A protein surface rich in lysine and arginine poses an awkward chemical problem: its charged side chains are flexible and well hydrated, so a binder has to repay the cost of displacing their water, through ion pairs, hydrogen bonds or burial of whatever nonpolar surface lies nearby. The target here, the ribonuclease P protein component from Eubacteriales, is such a protein, and the binder is a 122-residue nanobody. All structures and binding outcomes below come from prediction, and none has been measured.

Target sequence: MNKAYRLRKNREFQYVYRRGKSSATAHMVLIVAKRRDKGIKIGFSISKKIGCAVVRNRIKRQMREAVRVEIPRIKPGHTLIFVARAPITKMNFGGLQKDMVYLMKRTKVWMEEP

Starting nanobody: QVQLQESGGGSVQAGGSLTLSCAASGYTYSIWAMGWFRQAPGKENEGVAAIFLEIPFTTYADSVKGRFTISRDNAKDTVYLRMNSLKPEDTAIYYCASFSAGTVGTGKPDYWGQGTQVTVSS

In silico complex, binder last:
């Protein structure tokens, strides 16, 4: 995933947690908030209870790759945070990507055409 | 199908401390956040504190910041509200509440406990 799309600052995470709209599956939560500009920022929250650092880094890489190919279909002017839930450790890549697309549709940040 | 059970309420003099606990049971994996609301006589219900179970985020009402601490037991579906430096205006019925991810942004909990009385005398 291009570094320009990465949400990095804790203050920005806290803003989305406080103000965002959310939807969930058994495996993850998507929280979305509108931005003041037309950019797209994507963040991931994977708590230590999910697993050790190796497991958490694997999940983060999978989530980044799954969302990367969908970025053209994300409505501009939104910040997205994907929060891992414990059952995510047992998902394959295809299932993970399907959950992400489903959640983007439910939170109304999915575009049928780029 | 979430049940919430509060405990730890009671009477204390101003400046004292109490710790409330709330145990969740039933369909608890649906819980995204848990928190405390309070209702004083003649006043509207107000949010006191909340803790999110899957992200590192807590919130507090301005009136309790620095005095109250919300925390959770990592192994159990139990949250705690440690109340220090209590004042008479903290007197209220305190309710535990839980939110799903779909409701947390609305401020309206999915489930409520029965409430526990906290009385702070001057």
């Amino acid at each position: 995933m291009n570094k320009a799309y990465r949400l990095r600052k804790n203050r920005e995470f806290q803003y989305v947690y406080r103000r965002g709209k959310s939807s969930a599956t058994a495996h993850m939560v998507l929280i979305v908030a509108k931005r003041r500009d037309k950019g797209i920022k994507i963040g991931f929250s994977i708590s230590k209870k999910i697993g050790c650092a190796v497991v958490r880094n694997r999940i983060k890489r999978q989530m980044r790759e799954a969302v990367r190919v969908e970025i053209p279909r994300i409505k501009p002017g939104h910040t997205l945070i994907f929060v891992a839930r414990a059952p995510i450790t047992k998902m394959n890549f295809g299932g993970l990507q399907k959950d992400m697309v489903y959640l983007m549709k439910r939170t109304k940040v999915w575009m049928e055409e780029p | 199908q979430v049940q919430l059970q509060e405990s730890g309420g009671g009477s204390v003099q101003a400046g004292g401390s109490l710790t409330l606990s709330c145990a969740a049971s039933g369909y608890t994996y649906s819980i995204w956040a848990m928190g405390w609301f309070r209702q004083a006589p003649g006043k509207e219900n107000e949010g006191v504190a909340a803790i999110f179970l899957e992200i590192p985020f807590t919130t507090y009402a301005d009136s309790v910041k620095g005095r109250f601490t919300i925390s959770r037991d990592n192994a159990k579906d139990t949250v705690y509200l440690r109340m220090n430096s209590l004042k008479p205006e903290d007197t209220a019925i305190y309710y535990c509440a839980s939110f799903s991810a779909g409701t947390v942004g609305t401020g309206k909990p999915d489930y409520w406990g029965q409430g526990t009385q906290v009385t702070v005398s001057s």

Residues are numbered sequentially along each chain, not by an antibody scheme. Each design is made from the incumbent, the best design so far, and compared with it. The first incumbent is the starting nanobody, which the prediction cannot place reliably on the target.

Were the binder to take on aspartate in place of Phe57, in CDR2, the predicted result would be a loss of binding. The substitution trades an aromatic ring for a short, charged side chain. Neither version has a dependable pose, so no contact accounts for the loss, and the starting nanobody stays.

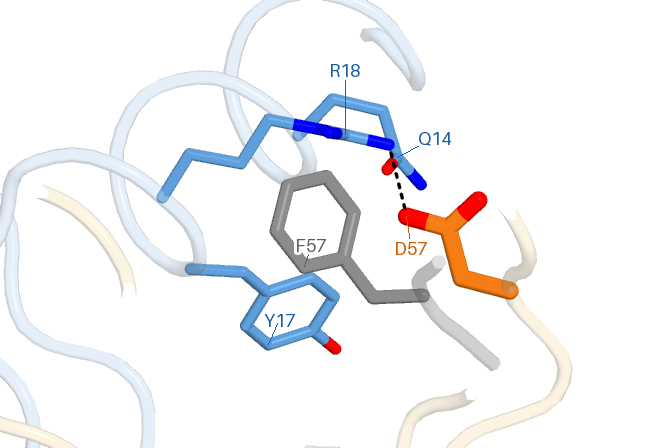
Aspartate in place of binder Phe57 near target Gln14, Tyr17 and Arg18, with the old side chain gray, the new one orange and target residues blue. In every panel, a dashed line is a polar contact in that particular model; the text follows the consensus of the predictions, so the two can differ.

With isoleucine in place of Glu54 and tryptophan in place of Phe57, modelled binding is reduced. CDR2 loses a negative charge and gains nonpolar bulk, yet still finds no definite seat. The two effects cannot be separated, and neither substitution is kept.

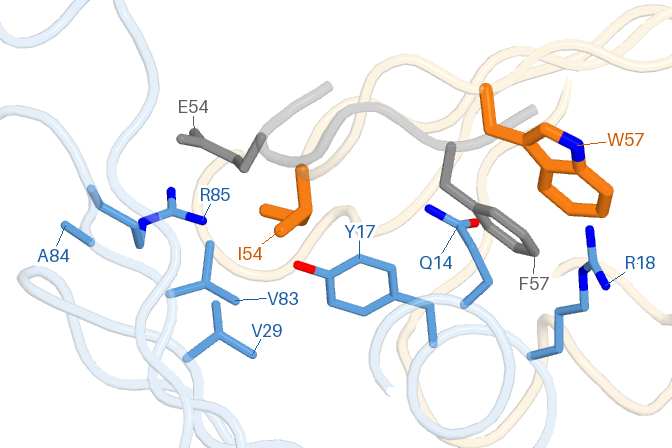
Isoleucine in place of binder Glu54 and tryptophan in place of Phe57, with target Tyr17, Arg18, Val83 and Arg85 among the residues drawn.

According to the prediction, the design with alanine in place of Phe57 binds worse than the incumbent. Its placement is again uncertain. Since a neutral and an acidic replacement both fare poorly, the phenyl ring itself may be useful, and Phe57 remains.

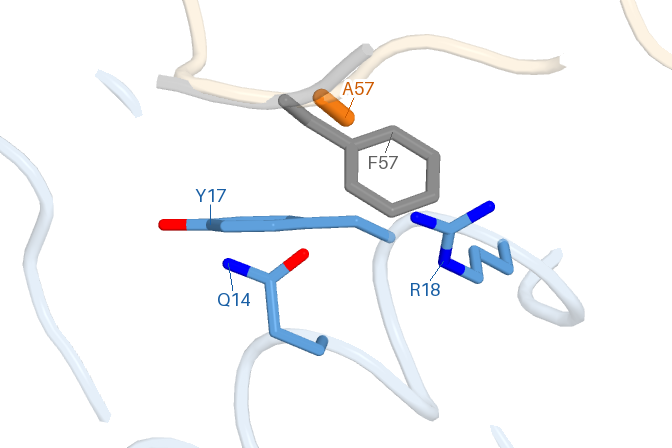
Alanine in place of binder Phe57, with target Gln14, Tyr17 and Arg18.

With aspartate in place of Tyr29 in CDR1 and valine in place of Pro56 in CDR2, predicted affinity stays about the same. Adding an acid and removing proline's backbone constraint leave the pose unresolved, with no contacts to interpret. The pair is dropped.

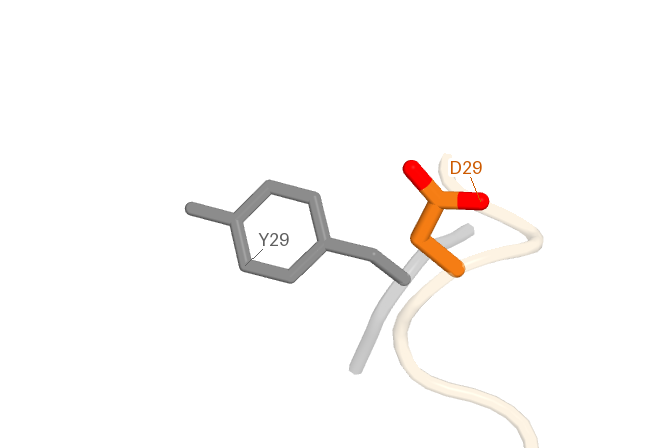
Aspartate in place of binder Tyr29, with no target residue close enough to be drawn.

Phenylalanine in place of Trp32 in CDR1, together with glutamate in place of Leu53 in CDR2, seems to leave modelled complex formation largely unaffected. One position stays aromatic and the other turns acidic. With no reliable complex before or after, this says little about either, and the incumbent stands.

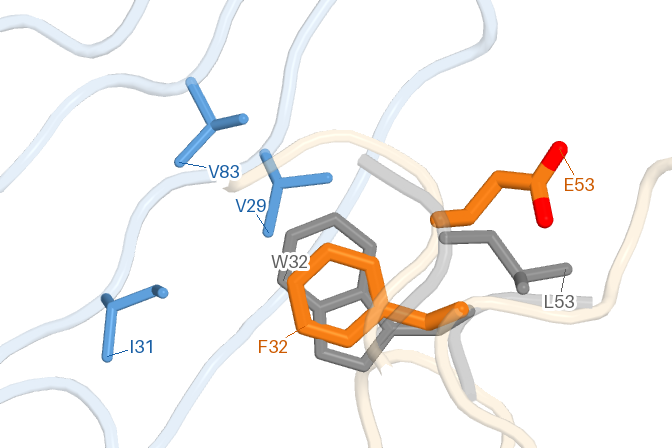
Phenylalanine in place of binder Trp32 and glutamate in place of Leu53, with target Val29, Ile31 and Val83.

Were isoleucine to stand in place of Val104, in CDR3, the expected result would be little change in binding. The valine has no trustworthy position, and the slightly longer isoleucine only grazes target Ser22. So light a touch probably adds little, and valine is retained.

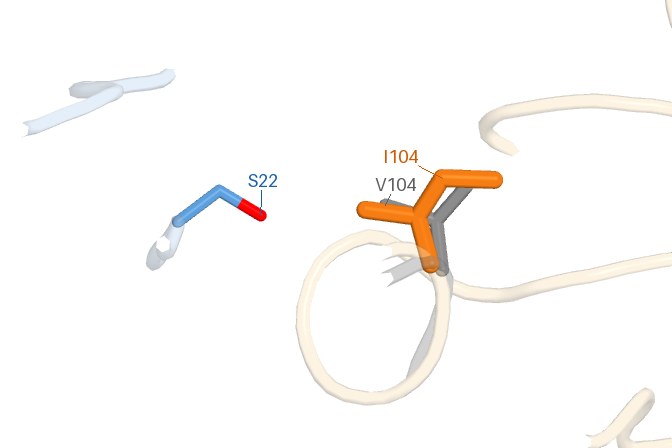
Isoleucine in place of binder Val104, with target Ser22.

With aspartate in place of Ser30 in CDR1 and phenylalanine in place of Leu53 in CDR2, predicted binding is enhanced. The nanobody now has a defined pose, in which Asp30 forms a salt bridge with Arg85 on a target loop, while Phe53 makes no consistent contact. The ion pair is the more obvious explanation, but the substitutions arrive together and Phe53 could help by shaping its loop. This design becomes the incumbent.

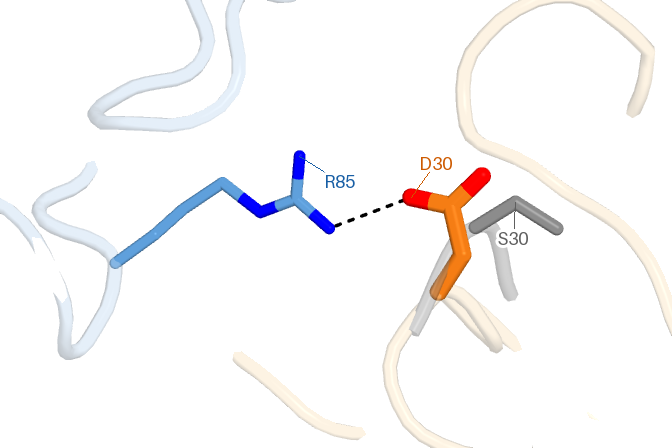
Aspartate in place of binder Ser30, with target Arg85.

The prediction has the design with glutamate in place of Trp32 binding far worse than the incumbent. The binder's tryptophan lies against Val29 and Val83 on the target's strands, and with glutamate no reliable pose survives. Even on a basic protein, a carboxylate is presumably a poor cover for two valines, which offer nothing to replace its water. Trp32 stays.

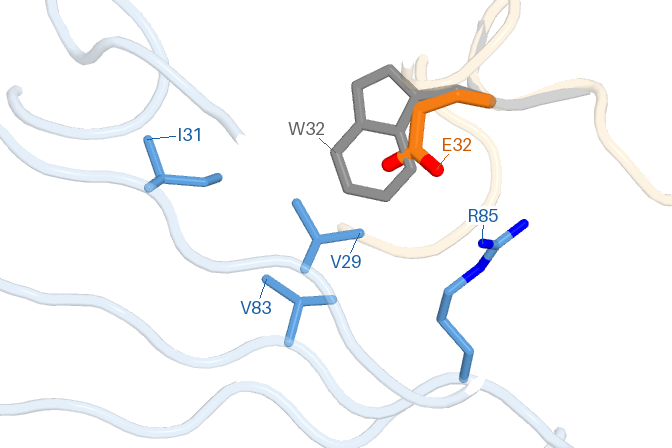
Glutamate in place of binder Trp32, laid onto the earlier design's pose, with target Val29, Ile31, Val83 and Arg85.

With leucine in place of Phe99, in CDR3, predicted affinity goes up sharply. Neither side chain holds a steady contact with the target, and the differences appear elsewhere. Binder Trp32 now also reaches target Ile31, and binder Val104 settles against target Ser22 and Ser23, while a backbone hydrogen bond from binder Ala101 to Ser22 is lost. The smaller residue may let CDR3 rearrange so that the binder fits the strands more closely. Leu99 joins Asp30 and Phe53 in the new incumbent.

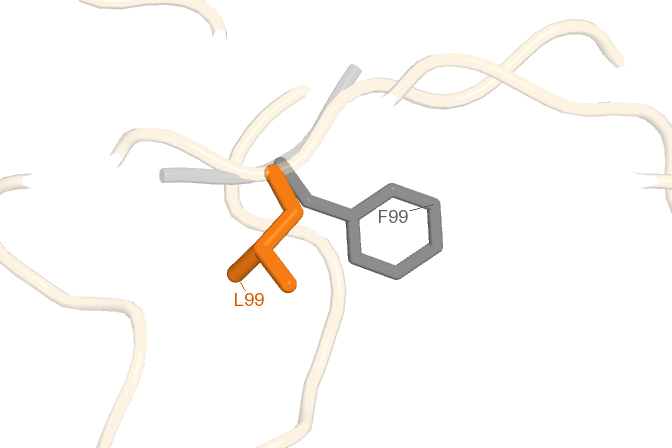
Leucine in place of binder Phe99, with no target residue close enough to be drawn.

Relative to the incumbent, phenylalanine in place of Glu54 seems to strongly disfavor the modelled complex. The glutamate only brushes target Ser45, Ser47, Lys49, Val83 and Ala84, yet the design with phenylalanine cannot be placed with confidence. Those faint contacts do not explain so large a loss. An acid may suit the basic surroundings, or the ring may lack room. Glu54 is kept.

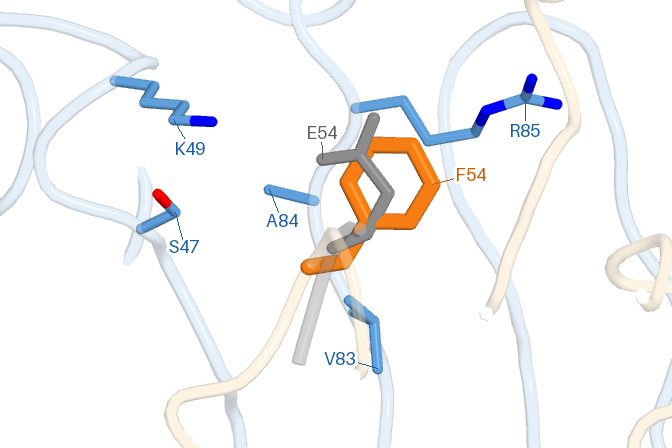
Phenylalanine in place of binder Glu54, with target Ser47, Lys49, Val83, Ala84 and Arg85.

Were the binder to carry tyrosine in place of Ile55, in CDR2, the predicted result would be a large loss of binding. Isoleucine rests on both Tyr17, in a target helix, and Val83, in a target strand. Tyrosine instead meets target Phe13 in a different pose, which suggests that its longer, polar-tipped ring does not fit the original niche. The incumbent is unchanged.

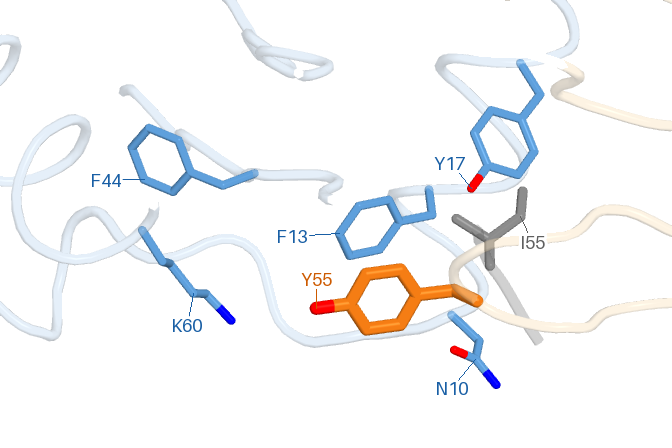
Tyrosine in place of binder Ile55, with the old binder laid onto the new pose and target Phe13 and Tyr17 among the residues drawn.

With tyrosine in place of Ile55 and asparagine in place of Val104, computed binding is greatly reduced. The design gives up the isoleucine's hold on target Tyr17 and Val83 and the valine's on Ser22 and Ser23, and has no dependable pose. Tyrosine alone already costs a great deal, so the share due to asparagine is unclear. Both are discarded.

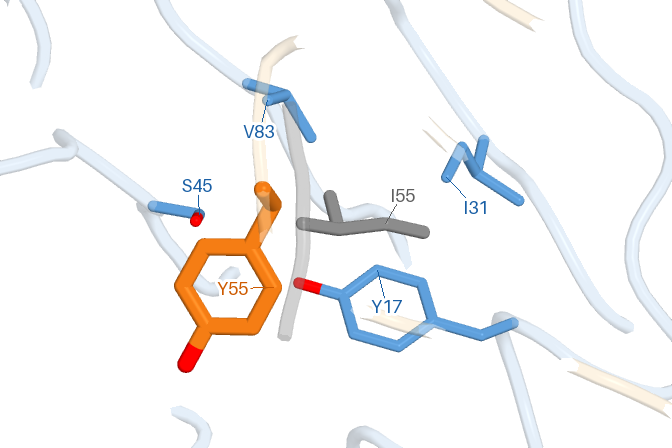
Tyrosine in place of binder Ile55, with target Tyr17, Ile31, Ser45 and Val83.

According to the prediction, the design with tryptophan in place of Asp30 binds far worse than the incumbent. The aspartate's salt bridge to target Arg85 gives way to packing on target Ala26. Binder Glu54 takes over the pairing with Arg85, and binder Val104 leaves target Ser22 and Ser23 for Arg106. These new contacts apparently do not compensate, which supports a small acid at position 30, though tryptophan's bulk may also be to blame. Asp30 remains.

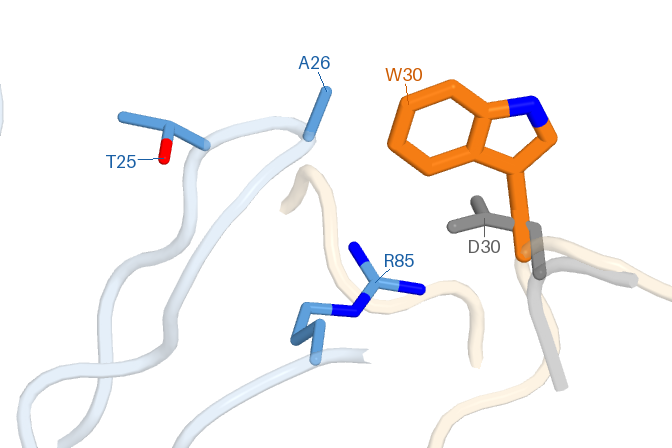
Tryptophan in place of binder Asp30, with target Thr25, Ala26 and Arg85.

With tyrosine in place of Ala101, in CDR3, predicted affinity goes down. Alanine barely reaches target Ala24 and Arg85, whereas tyrosine lies against both, adds Val29 and hydrogen-bonds to Arg85. Binder Phe57 also gains contact with target Gln14. However, binder Asp30 loses its salt bridge, and binder Pro56 loses its backbone hydrogen bond to Gln14 and its packing on target Tyr17. The ring seems to win local contacts at the expense of more valuable ones, and alanine stays.

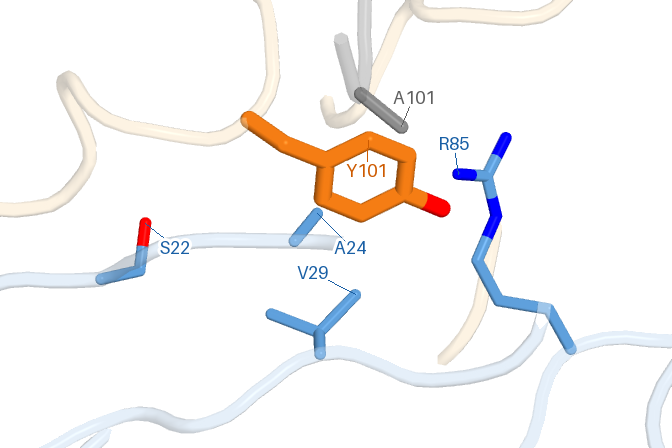
Tyrosine in place of binder Ala101, with target Ser22, Ala24, Val29 and Arg85.

Lysine in place of Ile55 seems to disfavor complex formation in the model. The pose shifts, with lysine lying on target Phe13 and Tyr17 and no longer on Val83. Binder Glu54 gains a hydrogen bond to target Ser45, but binder Pro56 parts from Gln14 and Tyr17, and Val104 from Ser23. As with tyrosine, a longer side chain with a polar end appears ill suited to this niche, so Ile55 is retained.

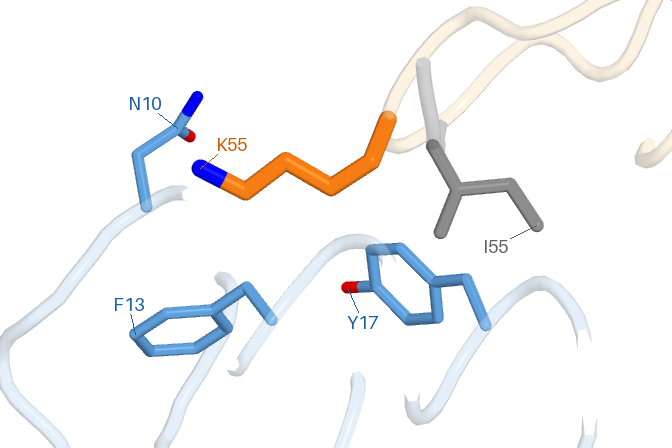
Lysine in place of binder Ile55, with the old binder laid onto the new pose and target Asn10, Phe13 and Tyr17.

Were the binder to take on arginine in place of Gly105, in CDR3, the expected result would be an improvement in binding. Glycine just skims target Ser22. Arginine extends along target Ser23 and Arg106 and hydrogen-bonds to the backbone of Arg106. This brings positive charges close together, but the packing and hydrogen bond plausibly outweigh the repulsion. The design becomes the incumbent.

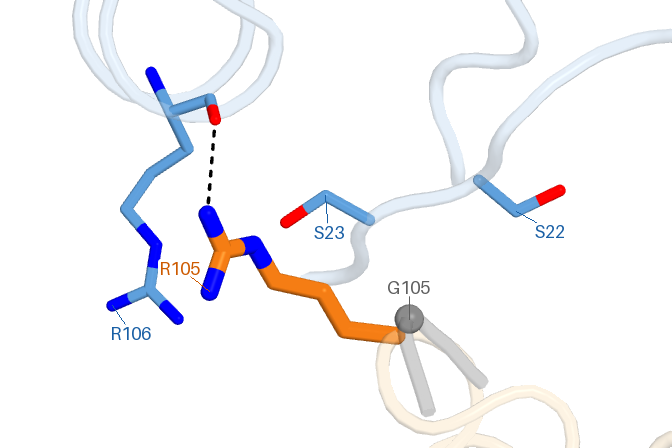
Arginine in place of binder Gly105, with target Ser22, Ser23 and Arg106.

That design is the best overall, carrying Asp30, Phe53, Leu99 and Arg105. It is predicted to bind far better than the starting nanobody, though its interface is modelled with only moderate confidence.

Final nanobody: QVQLQESGGGSVQAGGSLTLSCAASGYTYDIWAMGWFRQAPGKENEGVAAIFFEIPFTTYADSVKGRFTISRDNAKDTVYLRMNSLKPEDTAIYYCASLSAGTVRTGKPDYWGQGTQVTVSS

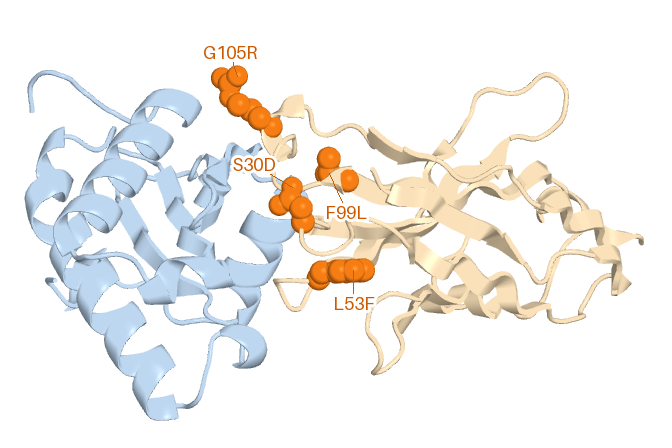
The whole final complex, with the target pale blue, the binder pale orange and the side chains that differ from the start as orange spheres.

Against this target, the predictions favor a nonpolar center with well-placed charges around it. Binder Trp32 supplies a broad aromatic face for target Val29, Ile31 and Val83, and Ile55 a compact, branched side chain for Tyr17 and Val83. Along the target's helix, binder Pro56 and Phe57 both rest on Tyr17, with a backbone hydrogen bond from Pro56 to Gln14 and the Phe57 ring also against Arg18. Acids are favored at binder positions 30 and 54, both of which pair with target Arg85 in the final model. Binder Phe53 makes a backbone hydrogen bond to target Lys49, which also lies near the like charge of framework Arg72, a position left untested. In CDR3, the predictions favor leucine over phenylalanine at 99, a small residue at 101, Val104 against target Ser22 and Ser23, and an arginine at 105 that reaches the backbone of target Arg106.

The substitutions they advise against are an acid at binder position 32, long polar-tipped side chains at 55, loss of the ring at 57, and bulky aromatics at 30, 54 or 101. Charge is best judged site by site, since an acid can hurt and an arginine can help even on this basic target.